User: The target is a Xaa-Pro dipeptidyl-peptidase-like domain-containing protein, paired with a 63-residue minibinder.

Target: MHGQRNEVCRQGDERGRRGGYYDGMSNPLFPTESSALTLDGRVGPLDVAVDLPEPDVAVQPVTAIVCHPLSTEGGSMHNKVVTMAARALRELGITVVRFNFRSVGNSAGAFDHGEGEQDDLRAVAAWVRSQRPGDTLWLAGFSFGAYVSLRAAGSLEPQVLISIAPPAGRWDFSDMQPPAQWLVVQGDADEIVDPQAVYDWLETLEQQPELVRMPDTSHFFHRKLIDLRGAIQHGVRRWLPAAV

Starting binder: MSENELSREDFNRLFELAKREKQSGFFRDSRGRRVFALLYKNASGDLEMEYYFVPDPDEDDDD

Where does the binder sit?

Advisor: It lies along the target strand E210–M214 and the neighboring helix bearing D227, A231, H234, G235 and R238. All structures and binding outcomes here are computed, not measured. The starting design is the baseline until a mutant improves on it.

User: What do the binder substitutions L38N and P55N do?

Advisor: Predicted affinity is lower. Binder L38, on the second strand, rests against target G235, while loop residue P55 grazes target D227. Losing a nonpolar contact or loop rigidity might matter, but the mutant cannot be placed reliably.

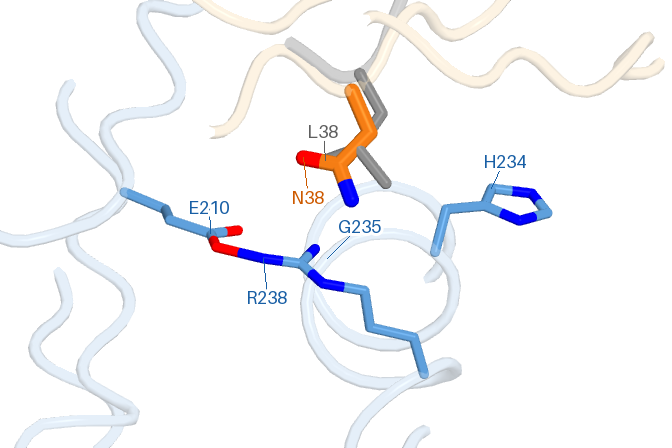
L38N near target H234, G235 and R238, with the old side chain gray, the new one orange and target residues blue. Dashes in these pictures mark polar contacts in a single prediction; the text follows the consensus of the predictions, so the two can differ.

User: What about G25K with Y52V?

Advisor: This pair is predicted to be very damaging. Binder G25, on the first strand, skims target V212 and R213, and Y52, on the third, leans on target H234. Lysine may crowd the strands and valine may fall short of the histidine, though no dependable pose confirms either idea.

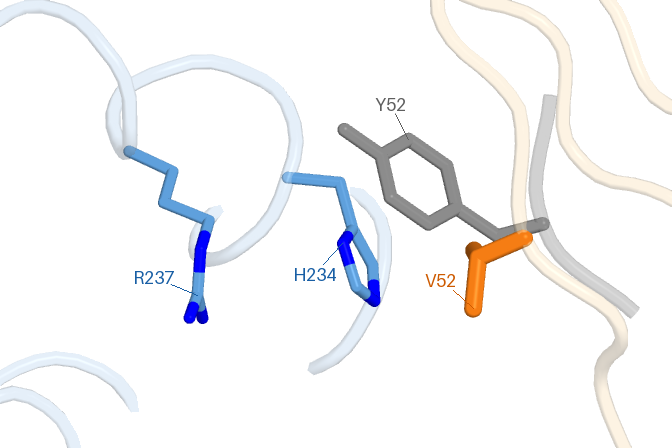
Y52V beside target H234 and R237.

User: And F36Y with D63P?

Advisor: They are predicted to destabilize the complex greatly. Binder F36, on the second strand, nestles among target V212, A231 and H234, whereas terminal D63 only brushes target K80. A hydroxyl may suit that largely nonpolar patch poorly, but the mutant's placement is uncertain.

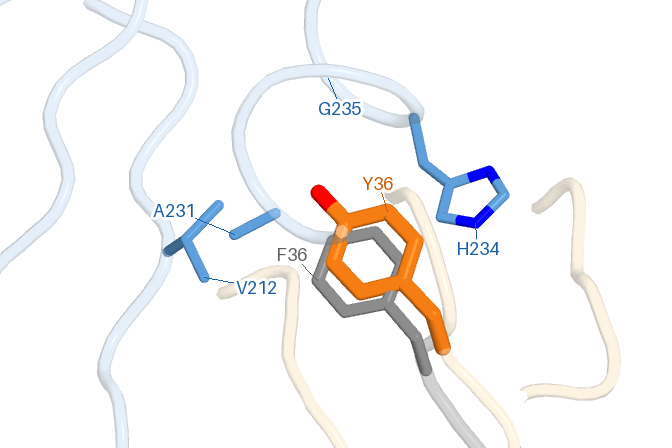
F36Y among target V212, A231 and H234.

User: How does R34H with Y52D fare?

Advisor: Predicted affinity is far lower. The mutant removes the second-strand arginine that forms a salt bridge with target D227, along with the ring against target H234. Either loss could matter, and the new contacts cannot be modelled with confidence.

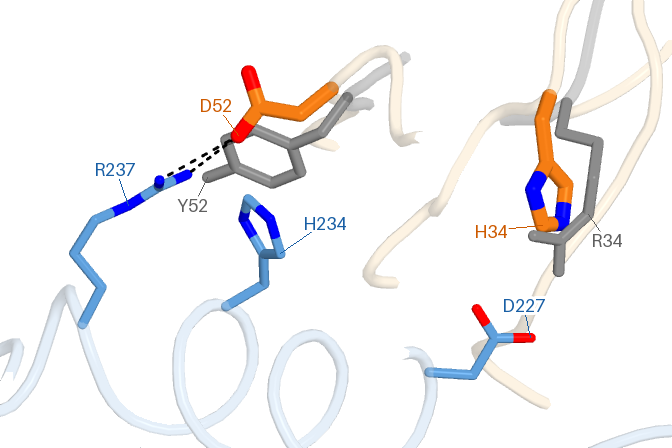
Y52D and R34H with target D227, H234 and R237.

User: What happens with Q23A and F26Y?

Advisor: Predicted affinity is much higher, and this mutant becomes the baseline. In the binder's loop, A23 gives up glutamine's hydrogen bond to target R213 but lies against both L211 and R213. On the first strand, F26 contacts target M214, P215 and D227, whereas Y26 stays against D227 and hydrogen-bonds to the backbone of D227 and A231. The hydroxyl plausibly anchors the ring to the helix, although neither substitution is tested alone. Binder D61 also shifts a hydrogen bond from the backbone of target R223 to that of I226.

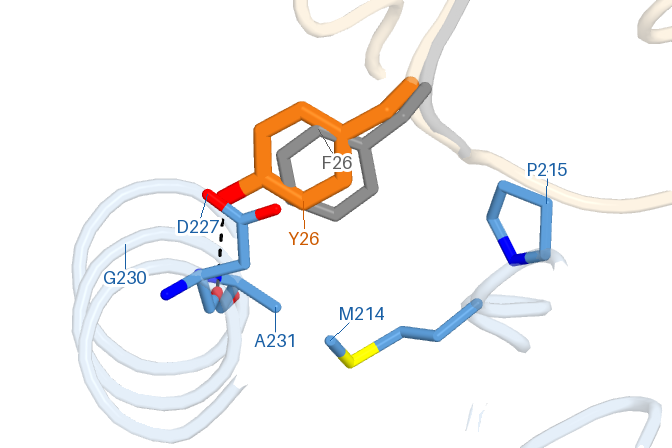
F26Y with target M214, P215, D227 and A231.

User: What about A23F with D61N?

Advisor: Together they are predicted to be highly damaging. Binder F23 still meets target L211 and R213. In the tail, D61 lies along target R223–I226 and hydrogen-bonds to the backbone there, while N61 merely grazes I226. Either the bulk at 23 or the loss of this baseline's tail contacts could be responsible.

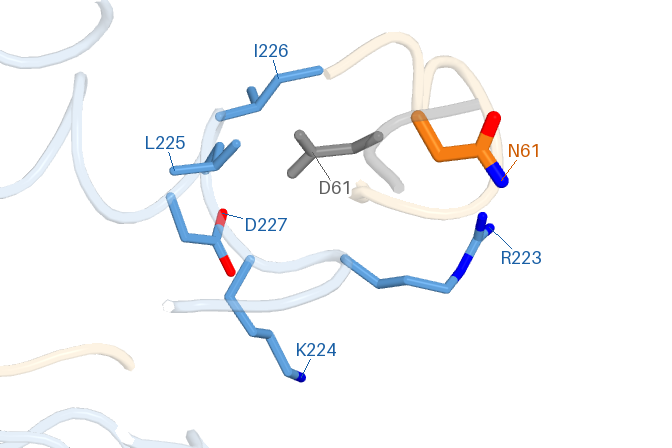
D61N beside target R223 through D227.

User: And L47F with D56E?

Advisor: The pair is predicted to be advantageous and joins Q23A and F26Y in the baseline. Neither binder position, 47 on the third strand or 56 in the following loop, contacts the target consistently before or after, so direct contacts do not explain the gain.

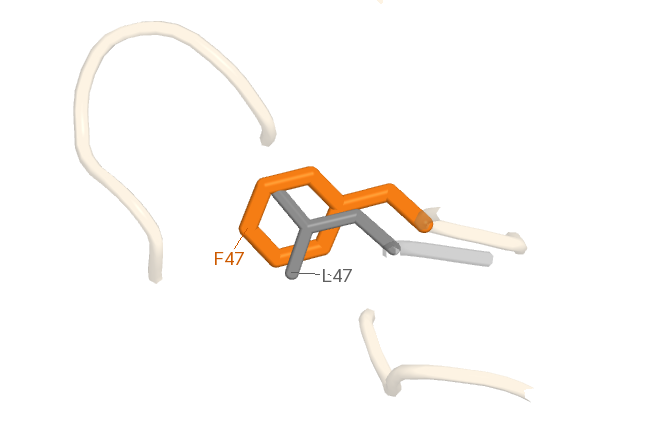
L47F, with no target residue near enough to draw.

User: What do Y26H and F36V do?

Advisor: Predicted affinity is much lower. Binder H26 touches target M214, P215 and D227 but lacks tyrosine's hydrogen bonds, and V36 loses hold of target V212, A231 and H234. Both side chains may be too short. A new salt bridge between binder E21 and target R213 does not compensate.

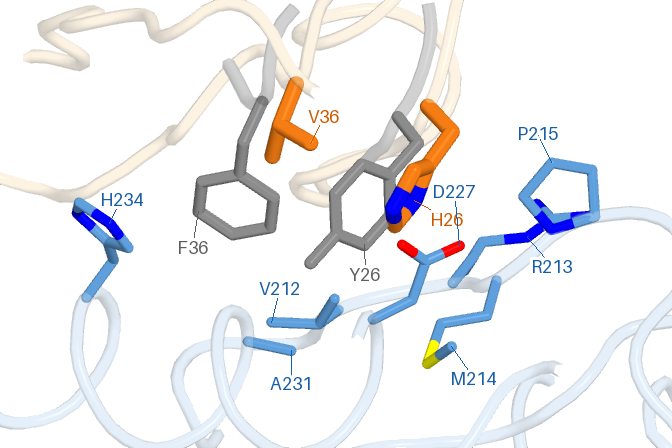
Y26H and F36V with target V212, P215, D227, A231 and H234.

User: How about K22H with F36N?

Advisor: This mutant is predicted to destabilize the complex severely. Binder loop residue K22 only skims target E203 and L211, and H22 gains a hydrogen bond to E203. Binder N36 hydrogen-bonds to target H234 but leaves V212 and A231, suggesting that new polar bonds cannot replace the ring's nonpolar coverage.

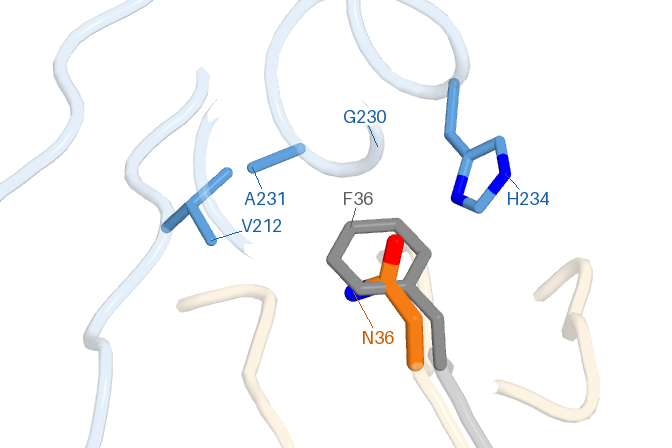
F36N near target V212, A231 and H234.

User: And A23L with Y26H?

Advisor: Predicted affinity falls far below the baseline's. Binder L23 keeps target R213 but loses L211, and binder E21 slips off R213. H26 again makes no hydrogen bonds to the target helix, which supports a role for tyrosine's reach without isolating it.

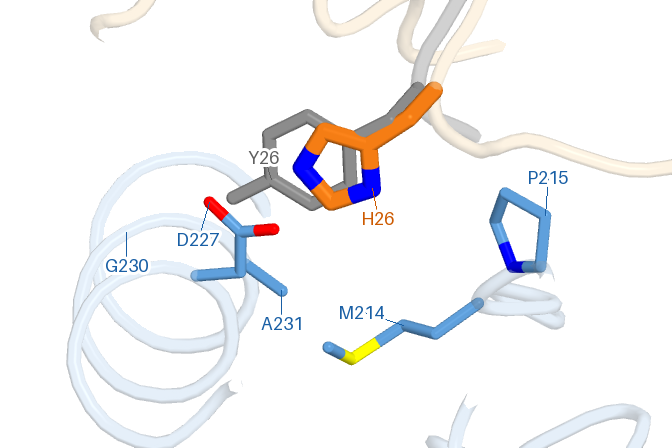
Y26H with target M214, P215, D227 and A231.

User: What comes of K22Y and Y26N?

Advisor: They are predicted to be very damaging. Binder Y22 stays peripheral, brushing target Q208 and L211. N26 retains only target P215, losing the bonds to D227 and A231, while binder E21 switches to a salt bridge with target R213. Polarity alone appears insufficient at 26.

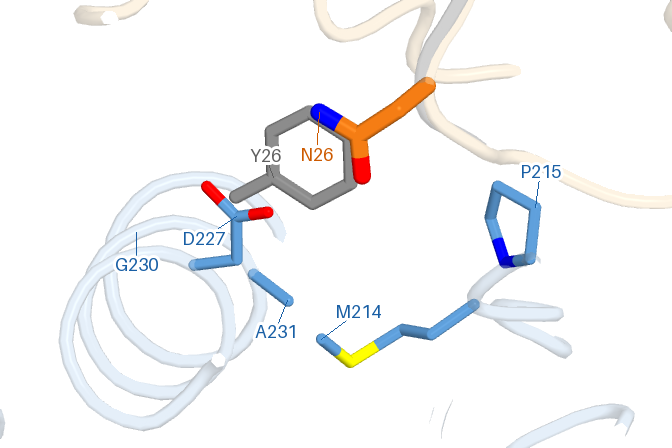
Y26N near target P215, D227 and A231.

User: What about A23F with R34Y?

Advisor: Predicted affinity is far lower. Binder F23 keeps alanine's partners, target L211 and R213, but binder E21 loses its contact with R213. Y34 replaces the salt bridge to target D227 with a hydrogen bond. Lost charge pairing, crowding at 23 or both could account for the drop.

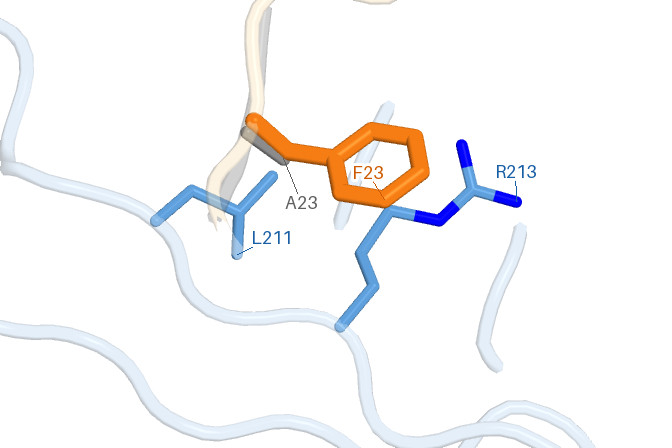
A23F beside target L211 and R213.

User: How do E21Y and F36L fare?

Advisor: They are predicted to destabilize the complex. On the binder's helix, E21 rests against target R213, which Y21 hardly reaches. Binder L36 keeps target H234 but loses V212 and A231, so hydrophobicity without phenylalanine's shape may not be enough.

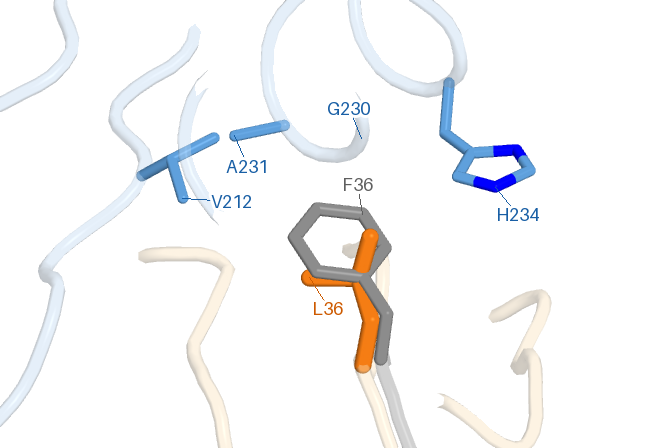
F36L with target V212, A231 and H234.

User: And D60L with D61Q?

Advisor: These are predicted to be tolerated, with no clear gain, so the baseline stands. Binder D60 has no lasting contact, while L60 meets target I226. D61 only skims target R223 and I226 in this baseline, so Q61, which grazes I226, may have little to lose. Binder D62 gains a hydrogen bond to the backbone of target L225.

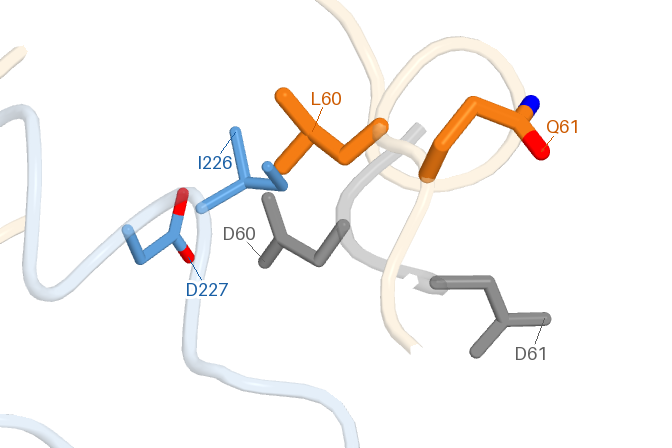
D61Q and D60L near target I226 and D227, with the old binder overlaid on the new pose.

User: What do E21Q and S24Y do?

Advisor: Predicted affinity is much lower. Binder S24, on the first strand, pairs backbone to backbone with target L211 and R213 and sits against V212. Y24 loses those hydrogen bonds, perhaps because its bulk holds the strands apart. Binder Q21 bonds through its backbone to target R213, and binder K22 meets target E203, without making up the loss.

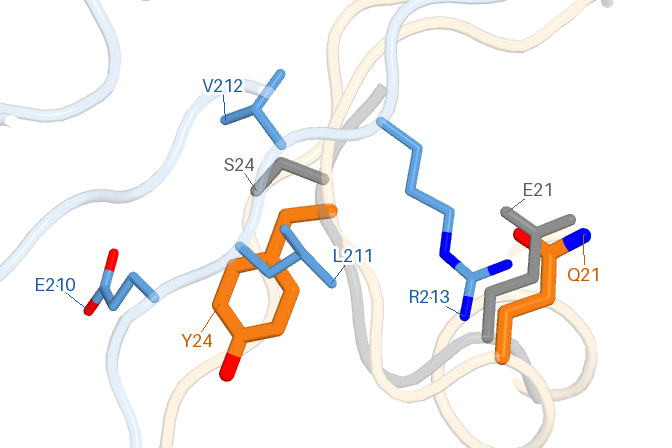
S24Y and E21Q along target E210 through R213.

User: What about Y40R with D60L?

Advisor: Predicted affinity is essentially unchanged, and neither substitution is kept. On the binder's second strand, R40 lies against target R238 as Y40 does, despite their like charges. Position 60 makes no persistent contact as either residue.

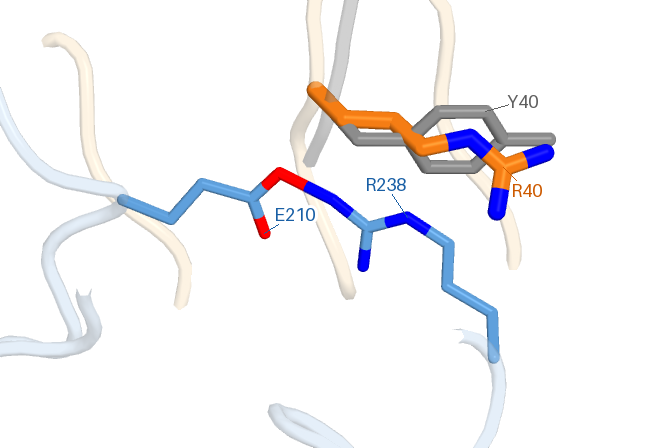
Y40R near target E210 and R238.

User: Which design is best overall?

Advisor: The one carrying Q23A, F26Y, L47F and D56E, which has a confidently modelled interface and far higher predicted affinity than the start.

Final binder: MSENELSREDFNRLFELAKREKASGYFRDSRGRRVFALLYKNASGDFEMEYYFVPEPDEDDDD

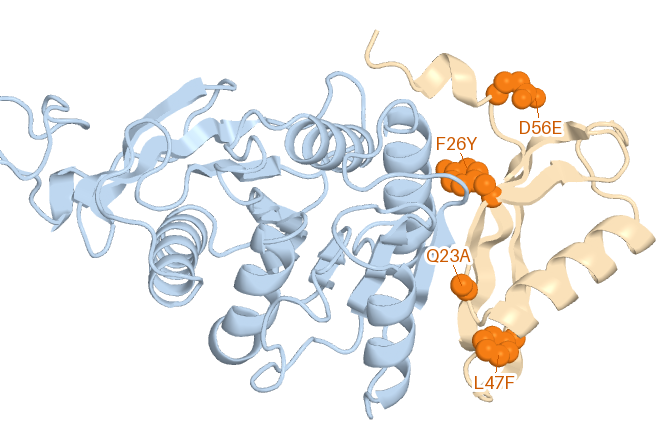
The final complex, with the target pale blue, the binder pale orange and side chains that differ from the start as orange spheres.

User: What does this target want from a binder?

Advisor: Because the substitutions come in pairs, individual preferences are inferences. The predictions favor a small binder residue at 24, whose backbone pairs with target L211 and R213, and a compact alanine at 23. They favor tyrosine at 26 to reach the backbone of target D227 and A231, and phenylalanine at 36 to cover target V212, A231 and H234. Around that core, they favor arginine at 34 opposite target D227 and an aromatic ring at 52 against target H234. F47 with E56 is also favored, for unclear reasons.

Binder position 40 and, in the final design, tail positions 60 and 61 appear more forgiving. The predictions argue against bulk at 23–25, shorter side chains at 26 or 52, loss of the positive charge at 34, and smaller or more polar residues at 36.